Side-chain changes in a minibinder against an LprI-like domain

A helical leucine stands out on this target's surface, lying where both helices of the starting binder can reach it. The target is a lysozyme inhibitor LprI-like N-terminal domain-containing protein from Pseudomonadota, possibly just one domain of it, and its partner is a 65-residue minibinder. All the complexes here are models, and every outcome is a prediction drawn from them, with nothing measured.

Target sequence: MLKFTMACTVLALLAASAHASSDMCYERAQTQAQLNECAAIALKGADDELNALYKQMQGRLQGDSMTRGLLLDAERKWLAFRDAECRFASIRSVDGSLHAMQVNDCLTDMTRTRVIELQNHLACGRGGEQTASQCALPRAKR

Starting binder: LEEVKKIIIKLSKEAYKKGRLIYKNAGKNPELVKKLQKEVAEIKEILNVLNKYVDKEKAKQKARQ

That leucine is target L98, touched by binder I8 from the first helix and N51 from the second. The binder's first helix also lays I9 and S12 against target L35, Y16 against target Y26, and Y23 against target R112. Each trial modifies the working design, meaning the best so far, and is judged against it.

The first trial, near the end of the binder's second helix, is K58F: probably a neutral change, by the prediction. The lysine only grazes target S97, and the phenylalanine finds no lasting partner, so the position seems too peripheral to matter much. K58 stays.

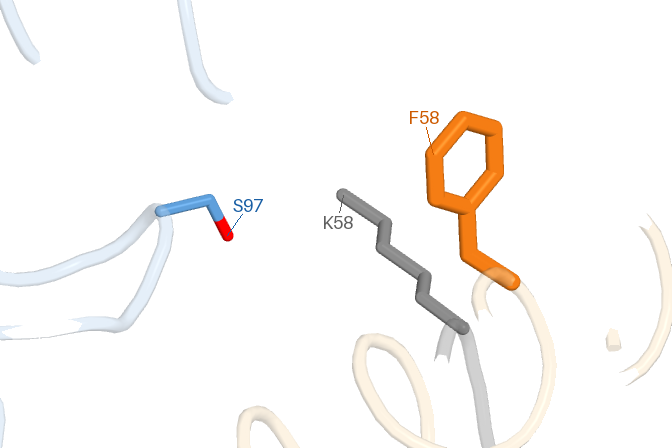
K58F beside target S97, with the old side chain gray, the new one orange and target residues blue. In every panel, a dashed line is a polar contact in that particular model; the text follows the consensus of the predictions, so the two can differ.

Against the working design, Y16N/N51L is predicted to bind more weakly. Binder Y16 had rested on target Y26 and hydrogen-bonded to S22 and D23, while binder N51 touched target L98. The variant cannot be placed reliably, so its contacts are unknown. I suspect the lost ring, but the two changes are not separated, and neither is kept.

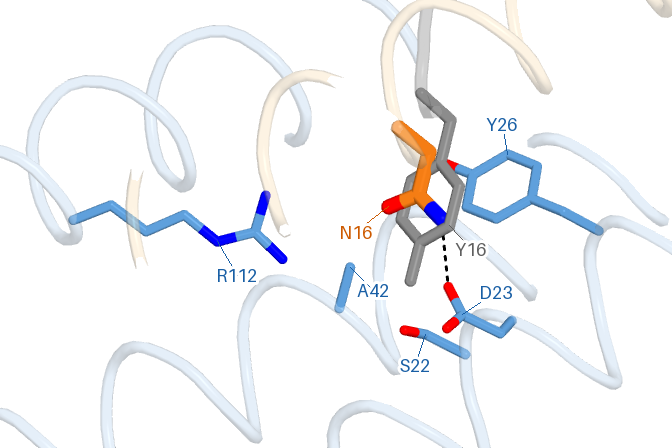
Y16N with target S22, D23, Y26, A42 and R112.

Next it is Y23W, on the first helix, and predicted binding holds. The tyrosine hydrogen-bonds to target E49 and lies against R112 and V115; tryptophan gives up that bond and lies against R112 and I116. A broad aromatic face can apparently make up for the hydroxyl. With no gain, the tyrosine remains.

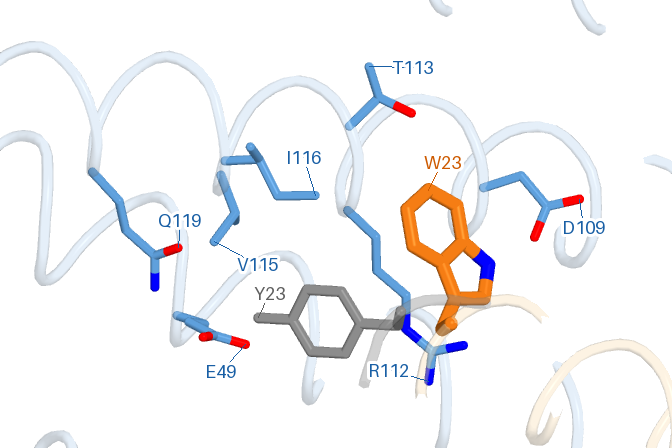
Y23W among target E49, R112, V115 and I116.

On the second helix comes N51H: probably a better binder, according to the model. Histidine keeps the asparagine's contact with target L98 and also reaches Q32, packing against it and forming a hydrogen bond. That added reach plausibly explains the gain, even though binder S12 loses touch with target M101. H51 joins the working design.

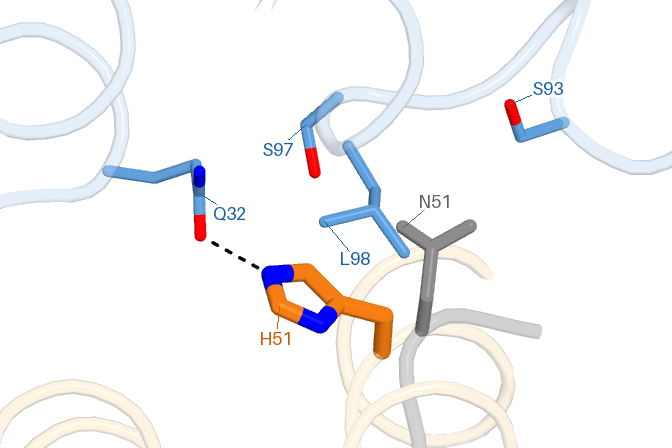
N51H with target Q32, S93, S97 and L98.

G19K/Y23W, set against this working design, computes as about equivalent. Binder G19 had no stable contact, whereas the lysine forms salt bridges with target D105 and D109. The tryptophan again forfeits the bond to target E49, keeps R112 and I116, and adds H19. Exposed salt bridges often barely repay the cost of shedding water, which may be the case here. Neither change is carried forward.

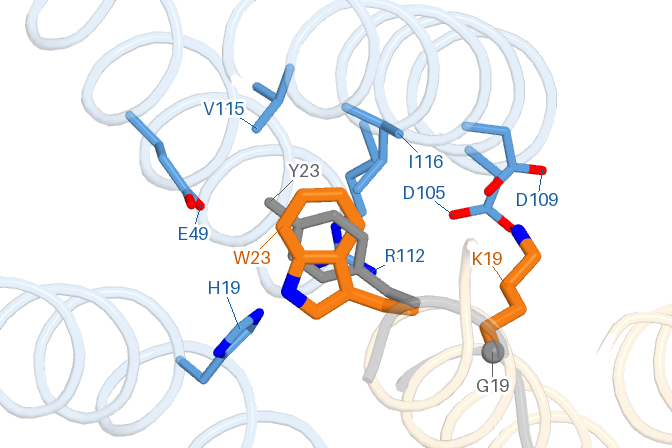
G19K/Y23W with target H19, E49, D105, D109, R112 and I116.

The next trial concerns K44W, on the second helix, and predicted binding improves. The lysine's salt bridge to target D109 gives way to an indole that spreads across L98, M101, Q102 and D105 and hydrogen-bonds to D105. Tryptophan seems well matched to this mixed patch, covering its nonpolar atoms while offering an NH to the aspartate. Elsewhere, binder S12 regains target M101, binder H51 bonds to target S97, and binder K52 approaches the similarly charged target R92. W44 is adopted.

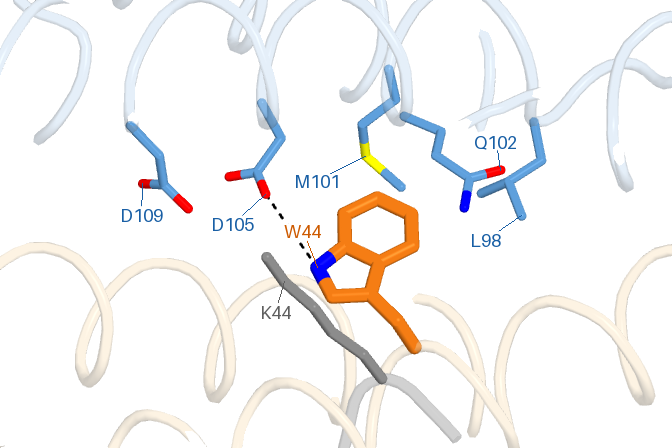
K44W with target L98, M101, Q102, D105 and D109.

Back on the first helix, Y23H is expected to make a worse binder. Histidine still touches target R112 but loses both the E49 hydrogen bond and the packing against I116, and a new bond from binder R20 to target H19 does not compensate. Since tryptophan managed without E49, the smaller ring's reduced coverage is the likelier problem. Y23 is retained.

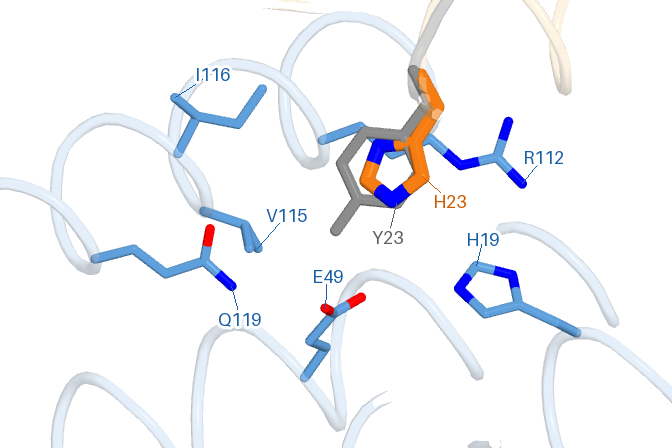
Y23H near target H19, E49, R112 and I116.

W44I versus the working design is far weaker in the prediction. Isoleucine merely brushes target Q102, giving up the packing on L98 and M101 and the bond to D105. Binder S12 also loses target M101, and binder D55 its bond to the target S97 backbone. Hydrophobicity alone appears insufficient without the indole's reach and hydrogen-bond donor, so W44 stays.

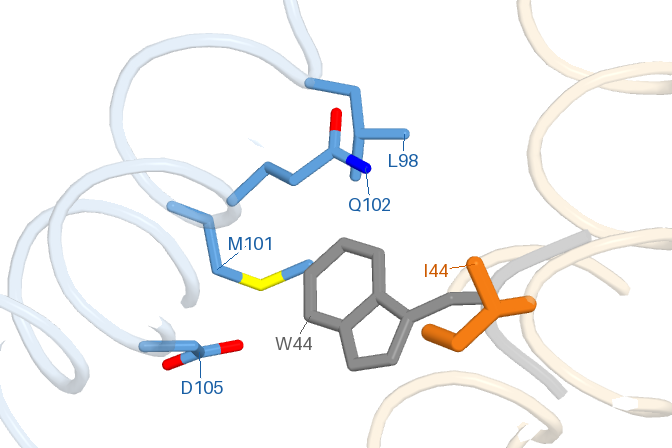
W44I with target L98, M101, Q102 and D105.

With Y16E, modelled binding worsens sharply. No trustworthy pose emerges to set beside the tyrosine's contacts with target S22, D23 and Y26. If the binder stayed in place, the change would remove an aromatic ring and put a carboxylate near the acidic D23, both plausible penalties. It is dropped.

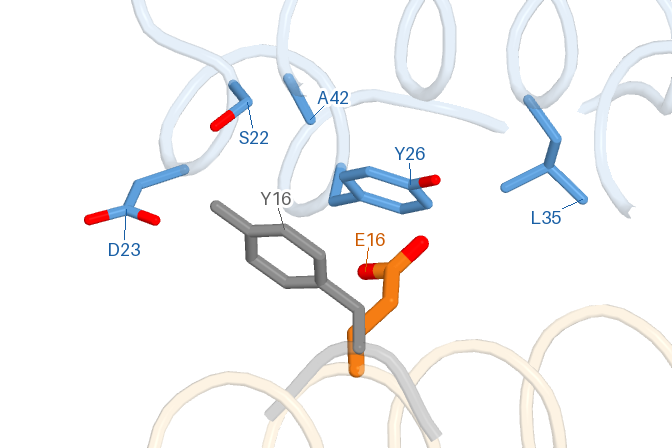
Y16E laid onto the earlier design's pose, with target S22, D23, Y26, L35 and A42.

Further along that helix, Y23K is predicted to make a much worse binder. Lysine still lies against target R112, but now sets one positive charge beside another, and the tyrosine's contacts with E49 and I116 are gone. Repulsion on top of lost packing would explain why it fares worse than histidine. The tyrosine is kept.

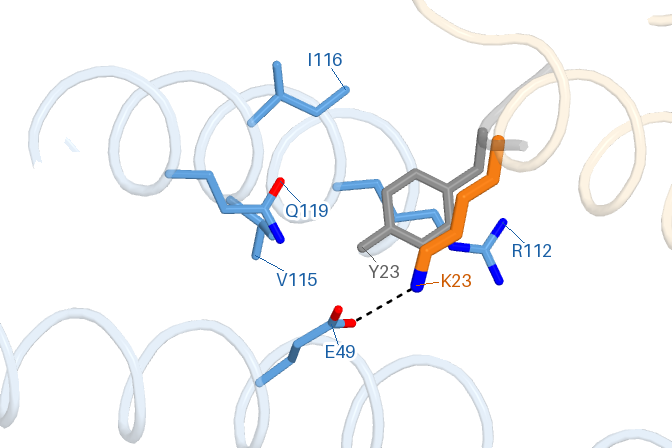
Y23K with target E49, R112, V115 and I116.

Compared with the working design, G19W computes as far weaker. The glycine hardly reaches target R112, while tryptophan packs against T108 and R112. Meanwhile, binder Y23 loses target I116 and binder H51 loses its bond to target S97. A flexible lysine was tolerated here alongside Y23W, so I infer that rigid bulk disturbs the seating of the helices. G19 remains.

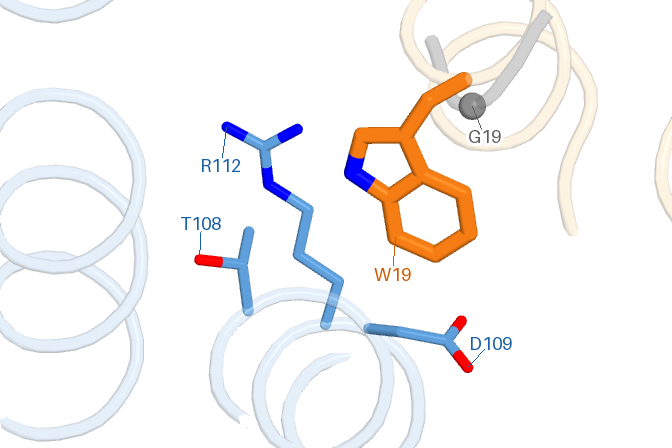
G19W beside target T108, D109 and R112.

Then it is I9Y, early in the first helix, and predicted binding falls steeply. Tyrosine keeps the isoleucine's partners, target Q30, T31 and L35, and even adds a hydrogen bond to the Q30 backbone. The cost may lie elsewhere: binder K13 loses its bond to the target E27 backbone, and binder H51 its bond to target S97, as though the longer side chain shifts the binder. I9 stays.

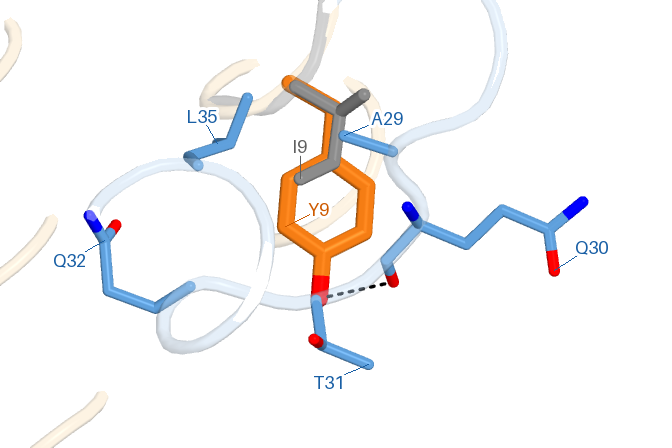
I9Y with target A29, Q30, T31, Q32 and L35.

With a change on each helix, R20M/H51N is probably a better binder, as modelled. Binder position 20 trades a salt bridge with target D23 for methionine packing against H19. The asparagine at 51 lets go of target Q32 but keeps S97 and L98, and binder K13 gains contact with target Y26. Methionine is the tempting explanation, as histidine earlier outranked asparagine, but that was before W44 arrived and neither change is isolated here. Both are carried forward.

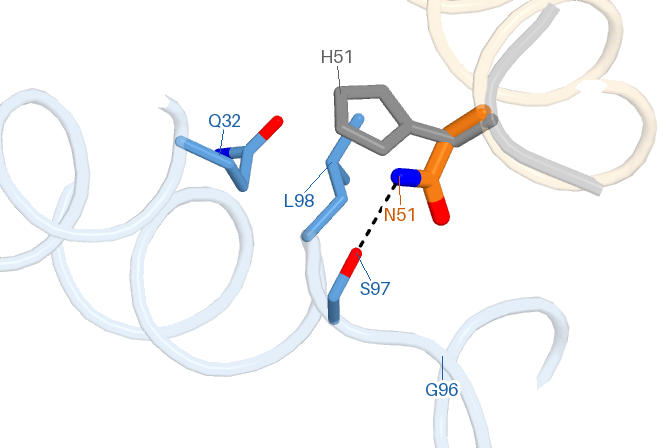
H51N with target Q32, G96, S97 and L98.

Y16R against the new working design is predicted to be far weaker. The contacts look respectable: arginine preserves a hydrogen bond to target S22 and packing against Y26, and makes a salt bridge with D23. But it also brings its charge close to target R112 and lacks the tyrosine's ring. Flanked by opposite charges, this pocket seems to prefer a neutral aromatic, and Y16 is retained.

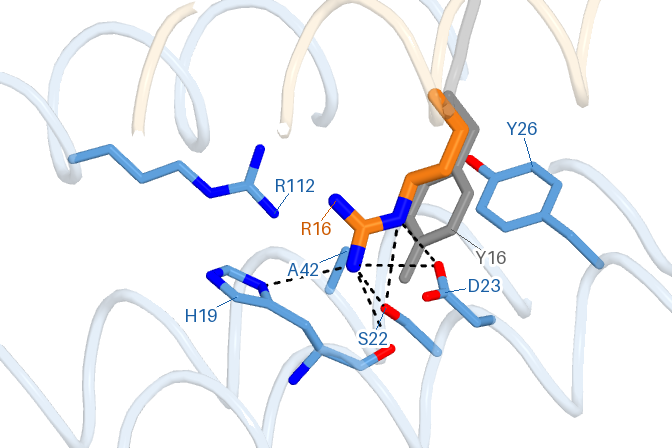
Y16R among target S22, D23, Y26 and R112.

The following trial concerns S12K, and computed binding worsens greatly. The small serine on the first helix sits against target L35 and M101, whereas the lysine variant yields no dependable pose. A long, charged side chain presumably has neither room nor a partner on that nonpolar surface. The change is discarded.

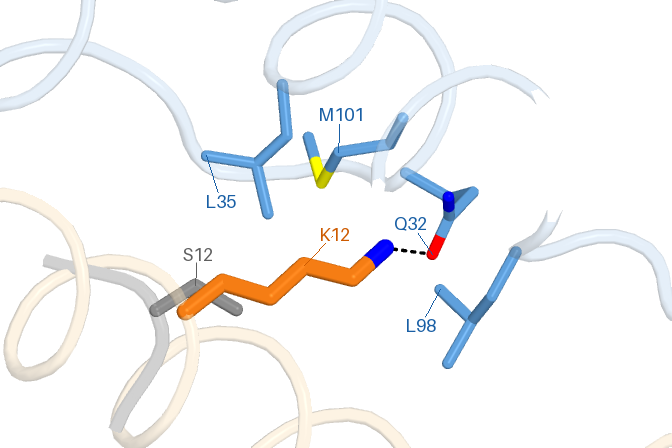
S12K with target Q32, L35, L98 and M101.

One turn beyond binder W44 comes N48L: a better binder, by the prediction. The asparagine only skims target S93, L98 and Q102, while leucine settles against L98. Exchanging a loosely engaged amide for leucine-to-leucine packing is a reasonable source of the gain, although binder S12 slips away from target M101. L48 enters the working design.

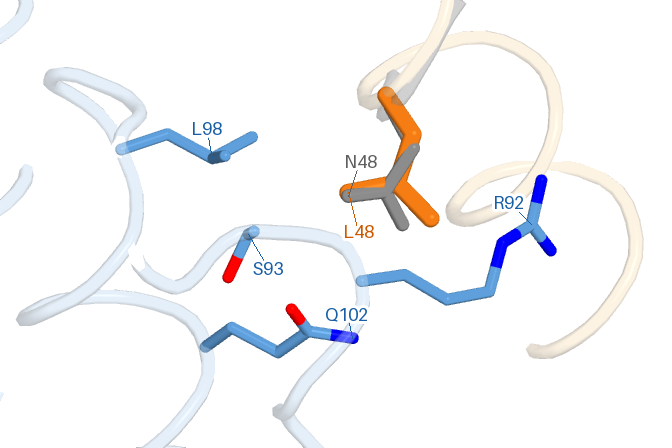
N48L with target R92, S93, L98 and Q102.

Relative to that design, S12L is modelled as weaker. Where serine touches just target L35, leucine reaches L98 and M101 too. Its neighbours rearrange: binder K13 gains contacts with target A29 and L35, and binder L47 meets target L98, but binder L48 loses L98 and binder Y23 stops packing against target E49. The extra bulk may compete for a surface already well served, so S12 stays.

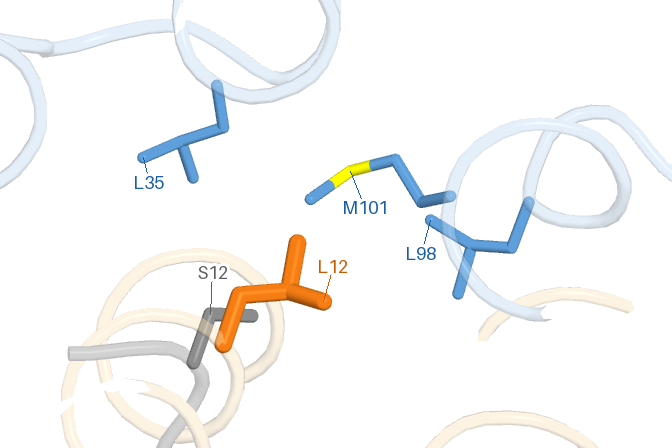
S12L with target L35, L98 and M101.

For N51Q/K52M, on the second helix, predicted binding worsens markedly. Glutamine keeps the asparagine's bond to target S97 and its contact with L98; the lysine scarcely met target R92, and methionine has no persistent partner. Binder S12 even recovers target M101, and binder K13 engages target A29. These contacts do not explain the drop, and neither change can be singled out. Both are left behind.

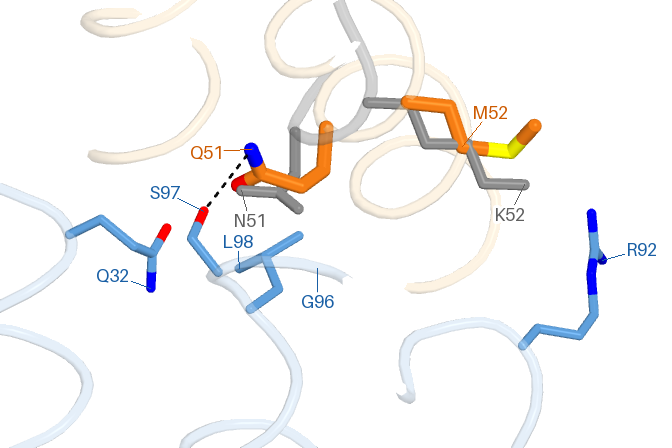
N51Q/K52M with target Q32, R92, G96, S97 and L98.

The best design overall is therefore R20M/K44W/N48L, with position 51 back at its starting asparagine. It is predicted to bind far better than the start, and its interface is modelled with confidence.

Final binder: LEEVKKIIIKLSKEAYKKGMLIYKNAGKNPELVKKLQKEVAEIWEILLVLNKYVDKEKAKQKARQ

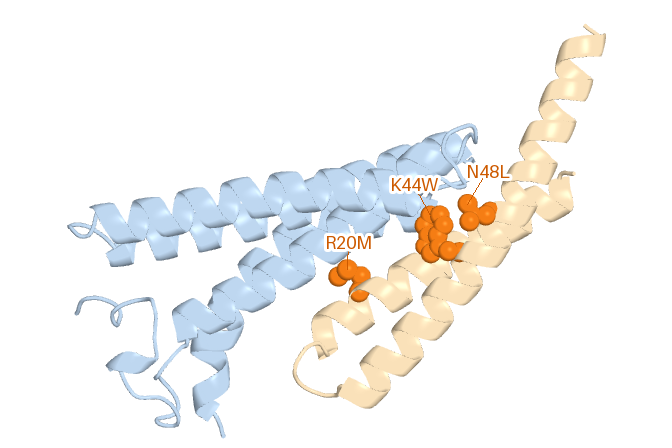
The whole final complex, with the target pale blue, the binder pale orange and side chains that differ from the start as orange spheres.

The predictions favor a binder built around three aromatic positions. Position 16 does best with tyrosine, lying on target Y26 and bonding to S22 and D23. Position 23 needs a large ring, tyrosine or tryptophan, across target R112 and I116. Position 44 favors tryptophan, covering target L98, M101 and Q102 and bonding to D105. Around these, the models prefer leucine at 48 against target L98 and asparagine or histidine at 51 beside target S97, while methionine at 20 against target H19 is supported only as part of a paired change.

Where the first helix runs close to the target, the predictions favor keeping the compact I9 and S12 and avoiding a bulky ring at 19. They also argue against either charge at 16, lysine or a small ring at 23, and a short, branched side chain at 44. An added contact is no guarantee of better predicted binding, particularly when the larger side chain displaces its neighbours from theirs.